# Shaping a minibinder against NDP-hexose-3-ketoreductase

The target, NDP-hexose-3-ketoreductase: MFKPEVFYLLLENVQVKLVNIGILGNASIAKKSIIPTLLSMPEKFSLKGIASQSYLNQEFIFGKEIIDSYNSYSSLIKDENIDAIYIPLPNSMHAEWIEKSLDHDLHVLVEKPLSTNLIDVKRLNDIALHKNLVLMENFQFRFHKQLSLLKDLLKKNEIGQLRCLKSSFGFPPLDDNGNIRYQRALGGGALLDAGVYPLKISSIFLKNDISVSSSILNYDDKLGVDIWGGGHLVQNNGKLFSQISFGFDNFYQCSIELWGSAGKLSADRIFTAPAEEKQIINLENGSGRSKIEVPPDNQFLNMLNHFHKLIFSKNLRNSEYDQNVTQGKLIQEMIDKSNVS

The starting binder, a helical design of 94 residues: SFEKLYKILLELAKLFKRKIELEFKLQYQDEDPVEELEETKKEIEELKKEFMKVAAGLMSEKQKERLKEVEEEGLFELFVERFADAYEKAEKEQ

Co-folded model of the target and the binder:
Amino acid sequence: MFKPEVFYLLLENVQVKLVNIGILGNASIAKKSIIPTLLSMPEKFSLKGIASQSYLNQEFIFGKEIIDSYNSYSSLIKDENIDAIYIPLPNSMHAEWIEKSLDHDLHVLVEKPLSTNLIDVKRLNDIALHKNLVLMENFQFRFHKQLSLLKDLLKKNEIGQLRCLKSSFGFPPLDDNGNIRYQRALGGGALLDAGVYPLKISSIFLKNDISVSSSILNYDDKLGVDIWGGGHLVQNNGKLFSQISFGFDNFYQCSIELWGSAGKLSADRIFTAPAEEKQIINLENGSGRSKIEVPPDNQFLNMLNHFHKLIFSKNLRNSEYDQNVTQGKLIQEMIDKSNVS
Amino acid sequence: SFEKLYKILLELAKLFKRKIELEFKLQYQDEDPVEELEETKKEIEELKKEFMKVAAGLMSEKQKERLKEVEEEGLFELFVERFADAYEKAEKEQ
Repeated sequence: MFKPEVFYLLLENVQVKLVNIGILGNASIAKKSIIPTLLSMPEKFSLKGIASQSYLNQEFIFGKEIIDSYNSYSSLIKDENIDAIYIPLPNSMHAEWIEKSLDHDLHVLVEKPLSTNLIDVKRLNDIALHKNLVLMENFQFRFHKQLSLLKDLLKKNEIGQLRCLKSSFGFPPLDDNGNIRYQRALGGGALLDAGVYPLKISSIFLKNDISVSSSILNYDDKLGVDIWGGGHLVQNNGKLFSQISFGFDNFYQCSIELWGSAGKLSADRIFTAPAEEKQIINLENGSGRSKIEVPPDNQFLNMLNHFHKLIFSKNLRNSEYDQNVTQGKLIQEMIDKSNVS
Repeated sequence: SFEKLYKILLELAKLFKRKIELEFKLQYQDEDPVEELEETKKEIEELKKEFMKVAAGLMSEKQKERLKEVEEEGLFELFVERFADAYEKAEKEQ
């Protein structure tokens, strides 16, 4: 039957391996955050190359590392030495290059949003599931210590029973009119760029079975994209709800507030915490007000560690597929319910 | 015996998968399976102890050292997953 030699070989050889990763495009988040973090993890990732249509045959130099340049996205995906692909392309390009990467048996990490429409999210999920591939939508804030501490404080009943959540993410107008956020053809708009964060944190704290009950998206007539908006999310089979706001024409906010029967919790910089800075959680309850310090934490490092684990454990992948559909549904509902009447 | 060892590993594989499913329900679905999750974690710890006892009788000192390394590196769950996959493949080929 099953031979002891195979049991011993499995035990001897179990390990996590170096993942050869490529990047489709040289976006700002790739240069500022993803590439430096990958290079800091040489025992887990080898960055094999970057494909960029805006770069003319130049080597990418990051500190002491020289990274290969590929002259097309297709040439990088076809490289037999690549295990995984990171996709920081404009939103409108995500679905095509996710599918092409999955078709070449590559694990995929894609910037949010995974796709601009729910039909594509479900279709791409099905491809990844049937091929036993990772499809992960990047929300690195999921992996910052402050999020786990907020969850722990709720579990300890520090504010009693949760009643509702508020979350806001917005900033002043961008100076660059050519920015992809302002370009409808590239999948721009405040919902898809900023609003997706309050949507995501709402599903994290209120669980998956939630729906958009109201949505407001304020469109710029000339640009054809929404500039600011908000909405309400409700539990379908419960009593919790959230209130969200976002925009590109807003004074800066990056916050969550959890309001309970016996207190409240709040945090700023919940989506964008710098790795070198401590963060503060504010707690107010019957004992008074207190500030809980969160040590510096690198959310990009933690996110890439999670992506690495997904590549080597099939059992962990299903949670990502289900999260992808939930997020896609909420985005679609924000759009659909803003366009009614 | 190896038969007992294999039975323990297959049951651990089922429990680890169940744990992940329960964690997903708790985190992302409108269900509250806290008691079942804690019971599953307890069953995993008990069965892992039984595995270690049975395995000790079937291993050389070098193999015991490797098992200790797998445990210390947090790779035990992955090892169980890989074992269950290989075992299922071997059963289908019979």

The site has two parts. Near the target's N-terminus, Phe2, Phe7, Tyr8, Leu10, Leu11 and Val14 form a largely hydrophobic patch. A more polar surface includes its Lys207, Asn208 and the stretch from Ser313 to Gln323.

Every effect reported here rests on a model's assessment of a predicted interface, so structures and outcomes alike are computed, not measured. Each round makes one or two swaps in the running best, at first the starting binder.

## The two ends of helix 1

Binder Phe2 lies against target Pro4 and Tyr8, while binder Tyr28 hydrogen-bonds to target Asn208 and Gln323. What does Phe2His/Tyr28Glu do? The design ranks about the same, and the running best stays. His2 keeps the packing and adds a hydrogen bond to target Tyr8, while Glu28 trades the tyrosine's contacts for a backbone bond to target Lys207. A gain and a loss may be cancelling.

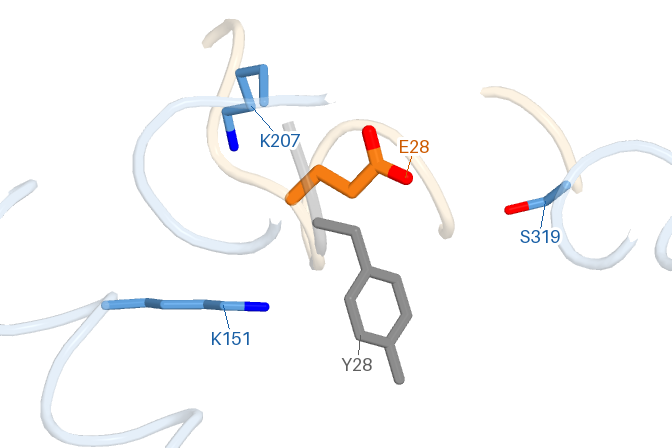
Tyr28Glu near target Lys151, Lys207 and Ser319, with the old side chain gray, the new one orange and target residues blue. Here and below, any dashes link polar atoms that lie close in one sampled model; the discussion ignores those that don't recur across predictions.

## Along the polar surface and the hydrophobic patch

How about Gln27His/Asp85Glu? Binder Gln27 only grazes target Lys151, Ser203, Ile204 and Lys207, and Asp85, on helix 4, forms a salt bridge with target Lys314. The pair ranks worse, and the binder cannot be placed reliably. Glutamate keeps the charge but reaches farther, which might upset the bridge, though the histidine could equally be responsible.

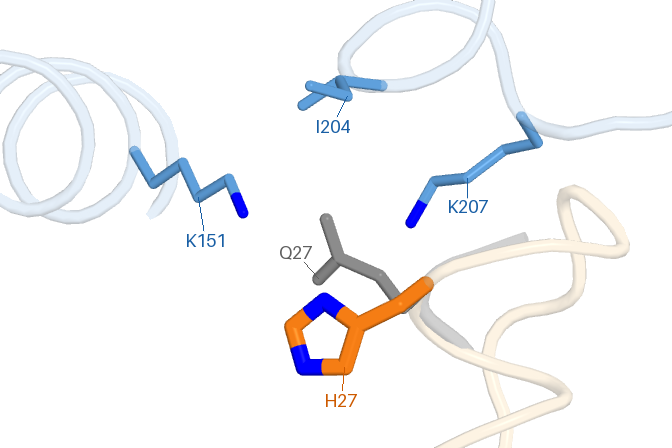
Gln27His with target Lys151, Ile204 and Lys207.

Binder Phe79 covers target Phe7, Leu10, Leu11 and Val14, and binder Tyr87 rests on target Phe2. How does helix 4 fare with Phe79Asn/Tyr87His? Predicted binding is weaker, with no dependable pose. Both replacements are smaller and more polar, so they probably cover this oily surface poorly.

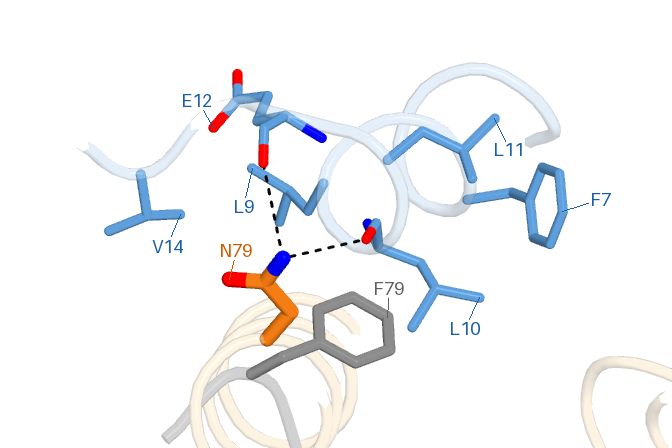
Phe79Asn with target Phe7, Leu10, Leu11 and Val14.

What follows from Leu9Phe/Glu81Leu? Binder Leu9 touches target Phe7, and Glu81 hydrogen-bonds to target Ser313 and the backbone of Lys314. Predicted affinity is lower and the docking becomes uncertain. Leucine's side chain cannot make those bonds, and a ring at 9 may crowd the patch, but the effects cannot be separated.

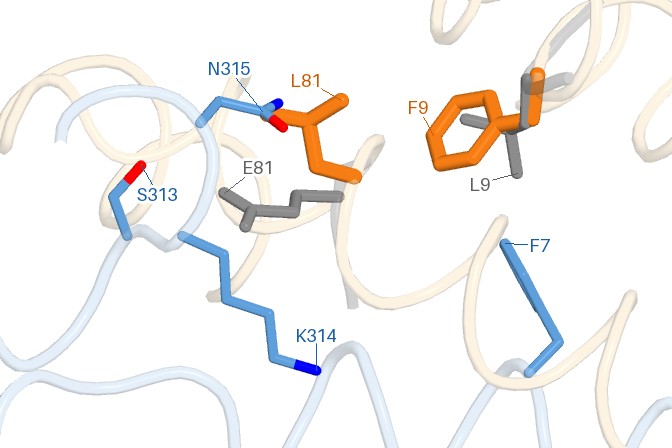
Glu81Leu and Leu9Phe with target Phe7, Ser313, Lys314 and Asn315.

Binder Phe24, on helix 1, leans on target Ser319 and Asp322. Does Phe24Leu make a difference? The ranking hardly moves, so the swap is not kept. Leu24 still meets target Ser319 but loses Asp322, suggesting that the ring gains little from these polar neighbours.

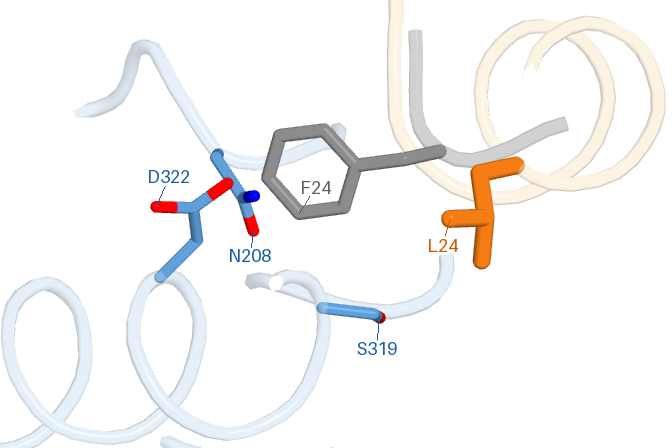
Phe24Leu with target Asn208, Ser319 and Asp322.

And Tyr28Asn/Gln63Tyr, which replaces the binder's tyrosine at target Asn208 and Gln323 along with a helix 3 glutamine against target Tyr8? Predicted binding is about level, leaving the running best unchanged. Asn28 hydrogen-bonds to target Ser319 instead, and Tyr63 spans target Tyr8 and Glu12. The new contacts may simply offset the old.

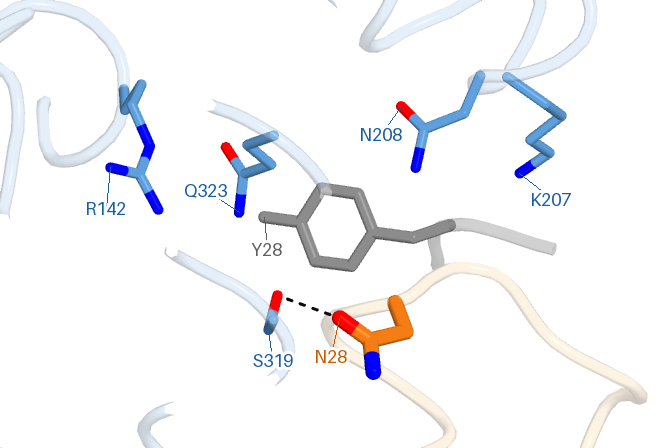
Tyr28Asn with target Lys207, Asn208, Ser319 and Gln323.

## Around the target's N-terminus

Binder Tyr6 sits against target Phe2 and Phe7 and hydrogen-bonds to the former's backbone; binder Phe2 contacts target Pro4 and Tyr8. What happens with Phe2Trp/Tyr6Leu? The design ranks worse and has no settled position. Leucine gives up both ring and hydroxyl, and tryptophan may be too bulky, so either could contribute.

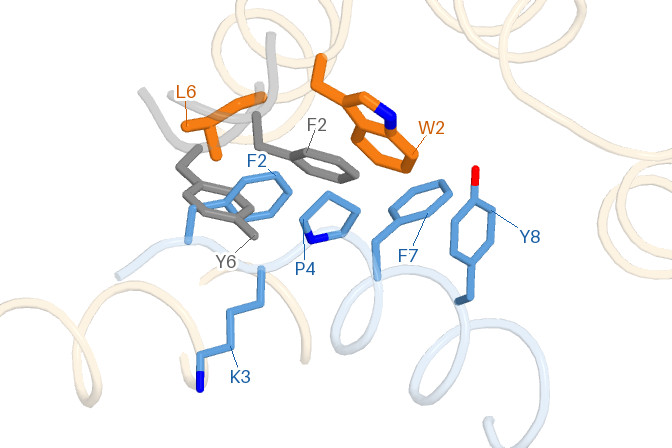
Phe2Trp and Tyr6Leu with target Phe2, Pro4, Phe7 and Tyr8.

Where does Arg66Asn/Tyr87Asp lead? From helix 3, binder Arg66 hydrogen-bonds to the backbone of target Leu11, Glu12 and Val14, while Tyr87 covers target Phe2. Predicted affinity falls, and no trustworthy complex emerges. Asparagine likely lacks the reach for those bonds, and aspartate puts a charge where an aromatic ring met another.

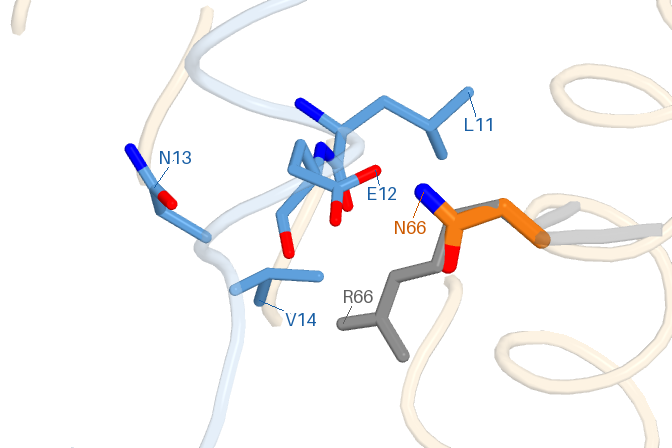
Arg66Asn with target Leu11, Glu12, Asn13 and Val14.

Binder Phe79 spans target Phe7, Leu10, Leu11 and Val14. What if it stays hydrophobic, as in Phe79Ile? This ranks worse, with the binder's placement in doubt. The lone swap suggests that hydrophobicity is not enough: like asparagine, isoleucine lacks the broad ring, and its branching near the backbone also suits a helix less well.

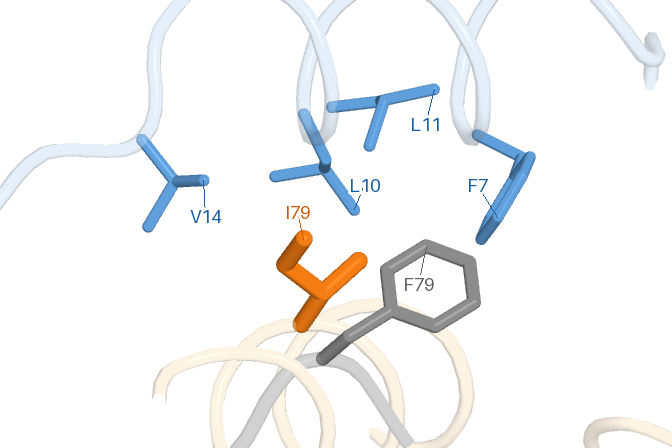
Phe79Ile with target Phe7, Leu10, Leu11 and Val14.

One turn along, binder Phe83 nestles against target Phe2, Phe7 and Leu10. How is Phe83Leu received? Predicted binding weakens, and the pose is unreliable. Leucine favors helices, so the likelier cause is the loss of a large ring among the target's aromatic residues.

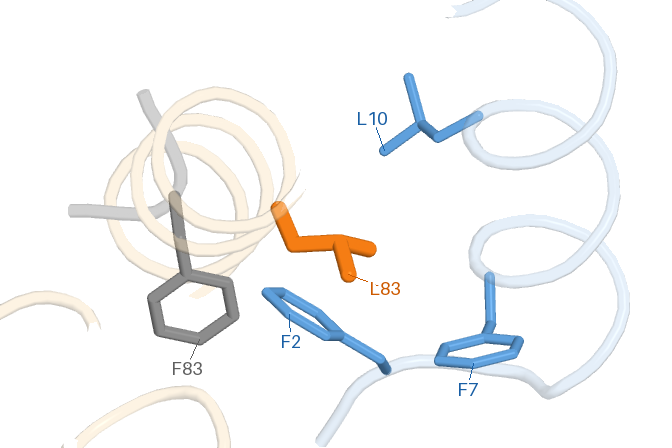
Phe83Leu with target Phe2, Phe7 and Leu10.

What does Phe2His do alone, where the binder's ring meets target Pro4 and Tyr8? It ranks better and becomes the running best. His2 preserves both contacts and hydrogen-bonds to target Tyr8, plausibly because a small polar ring can both pack and bond. Nearby, binder Phe51 and Met59 gain packing on target Phe7 and Tyr8 respectively, though Leu58 loses a backbone bond. The first round differed only by also carrying Glu28, which apparently cancelled this benefit.

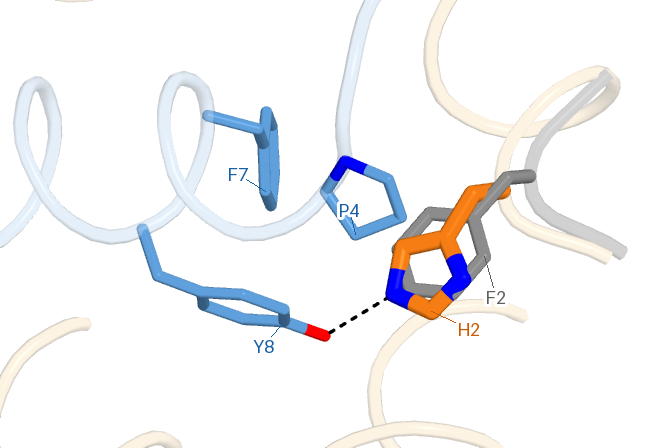
Phe2His with target Pro4, Phe7 and Tyr8.

## The tip of helix 1 and other interface positions

With His2 in place, binder Tyr28 packs against target Asn208 and Gln323 and bonds backbone to backbone with Asn208. Gln29, in the following loop, skims target Lys207 and Asn208. How does Tyr28Leu/Gln29Tyr compare? Predicted affinity is lower. Leu28 packs against target Asn208, Ser319 and Gln323 without the backbone bond, and Tyr29 makes only glancing contact. Binder Glu81 also loses its bond to target Ser313. In this setting, the new packing seems not to repay the losses.

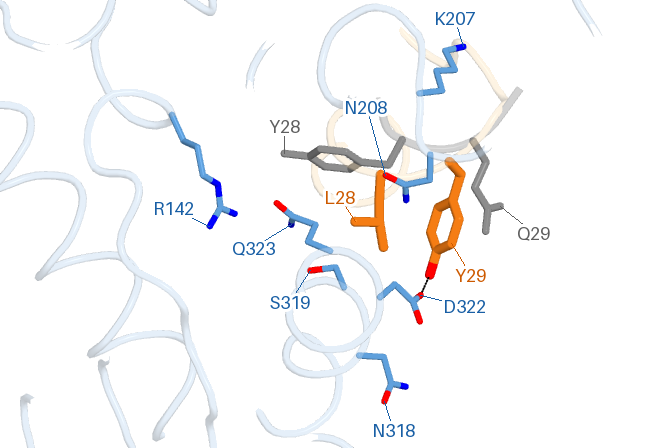
Tyr28Leu and Gln29Tyr with target Lys207, Asn208, Ser319, Asp322 and Gln323.

What comes of Leu5Ile/Tyr28Ser, changing the binder's contact with target Phe7 and its tyrosine at target Asn208 and Gln323? The variant ranks worse. Ile5 still meets target Phe7, but Ser28 merely brushes target Lys207. The vacated space is a plausible cause, although isoleucine may contribute.

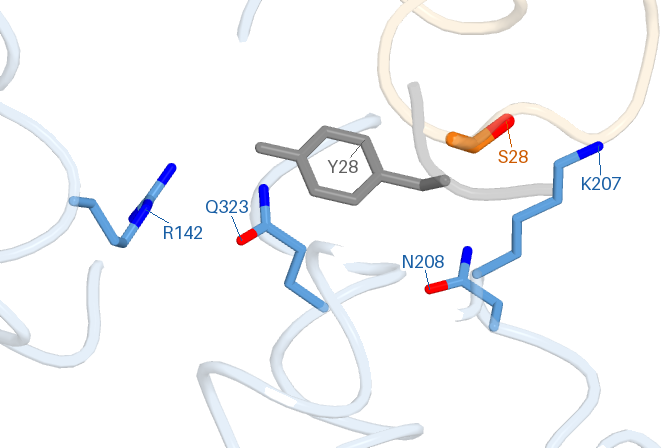
Tyr28Ser with target Lys207, Asn208 and Gln323.

Binder Tyr6 bonds to the backbone of target Phe2, and Tyr28 to that of target Asn208. What is the effect of Tyr6Phe/Tyr28Glu? Predicted binding is weaker. Phe6 packs against target Phe2, Pro4 and Phe7 but has no hydroxyl to bond with, and Glu28 again shifts to target Lys207. Since Glu28 already appeared costly alongside His2, the hydroxyl's own worth remains unclear.

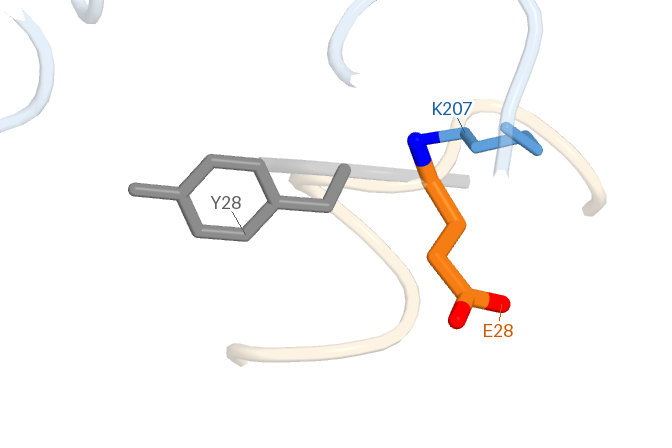
Tyr28Glu with target Lys207.

How does Glu3Arg/Arg66Trp turn out? Binder Glu3 scarcely reaches target Met1, whereas Arg66 packs against target Leu11 and Glu12 and bonds to the backbone there. The pair ranks worse. Arg3 now lies against target Met1, and Trp66 keeps the packing but loses the hydrogen bonds. Together with the Asn66 variant, this suggests a need for a long hydrogen-bond donor, though neither swap was tested alone.

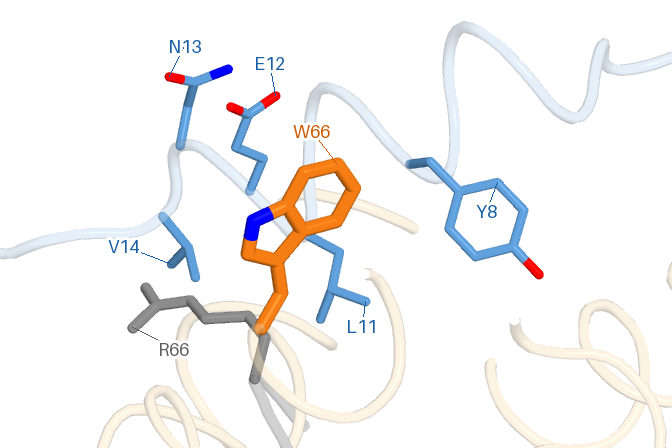
Arg66Trp with target Tyr8, Leu11, Glu12 and Val14.

Binder Phe24 faces target Ser319 and Asp322, one turn from Tyr28 at target Asn208 and Gln323. What about Phe24Arg/Tyr28Leu? Predicted affinity is higher, and both swaps join His2 in the running best. Arg24 forms a salt bridge with target Asp322 and touches Asn318, while Leu28 meets target Asn208 and Asp322. Binder Gln27 gains bonds to target Ser203 and Asn208, though Glu81 leaves target Ser313. Charge pairing is an attractive explanation, since leucine at 24 changed little, but arginine's share is not isolated.

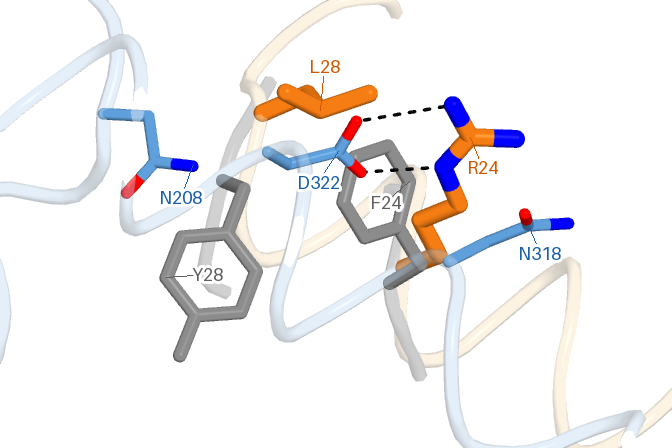
Tyr28Leu and Phe24Arg with target Asn208, Asn318 and Asp322.

Binder Gln29 now lies against target Lys207 and hydrogen-bonds to target Gln235, while Glu69, on helix 3, has no lasting target contact. What does Gln29Tyr/Glu69Gln bring? It ranks far better and becomes the running best. Tyr29 packs against target Asn208 and hydrogen-bonds to Asp322. Binder Leu26 and Gln27 make backbone bonds to target Lys207, as Gln27 gives up its recently gained bonds.

Gln69 has no steady target contact either, so the contacts point to Tyr29, although removing a charge could matter. Leu28 and Tyr29 ranked worse together when position 24 was phenylalanine, so Arg24 may help seat this end of the helix.

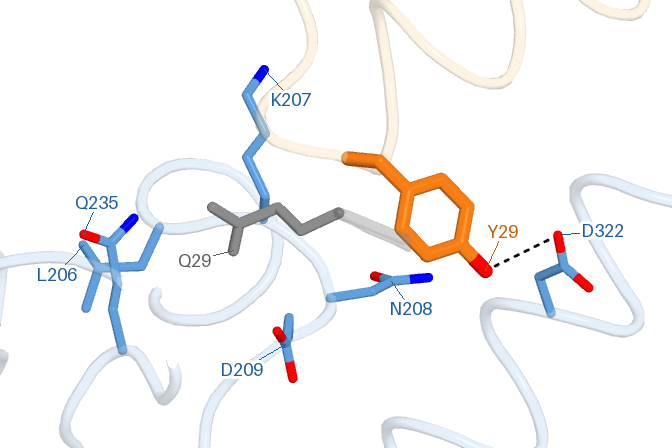
Gln29Tyr with target Lys207, Asn208, Gln235 and Asp322.

## The whole interface

The best design carries Phe2His/Phe24Arg/Tyr28Leu/Gln29Tyr/Glu69Gln. It ranks far better than the start, and its interface is predicted with confidence.

Its sequence: SHEKLYKILLELAKLFKRKIELERKLQLYDEDPVEELEETKKEIEELKKEFMKVAAGLMSEKQKERLKQVEEEGLFELFVERFADAYEKAEKEQ

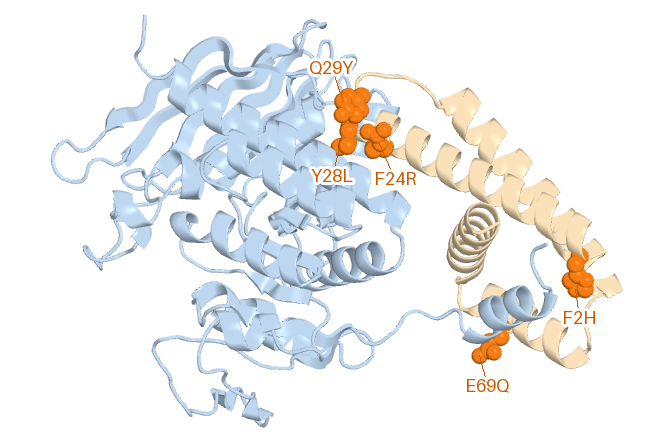
The final complex, with the target pale blue, the binder pale orange and side chains that differ from the start as orange spheres.

On the target's hydrophobic patch, the predictions favor broad aromatic rings at binder positions 79 and 83, where even isoleucine and leucine, respectively, fall short. Binder Leu5, Tyr6, Leu9 and Tyr87 complete the cover, with their importance seen only through paired swaps. At the rim, the favored residues both pack and hydrogen-bond: binder His2 at target Tyr8 and, less certainly, Arg66 along the backbone of target Leu11, Glu12 and Val14.

On the polar surface, the predictions favor a combination: binder Arg24 and Tyr29 both engaging target Asp322, Leu28 packed against target Ser319 and Gln323, and binder backbone bonds to target Lys207 and Asn208. Binder Asp85 keeps its salt bridge to target Lys314.

They argue against shrinking the helix 4 aromatics or making them polar, removing Arg66's hydrogen bonds, and placing glutamate at 28. Positions 24, 28 and 29 are best judged together, because a side chain's value there appears to depend on the rest of the design.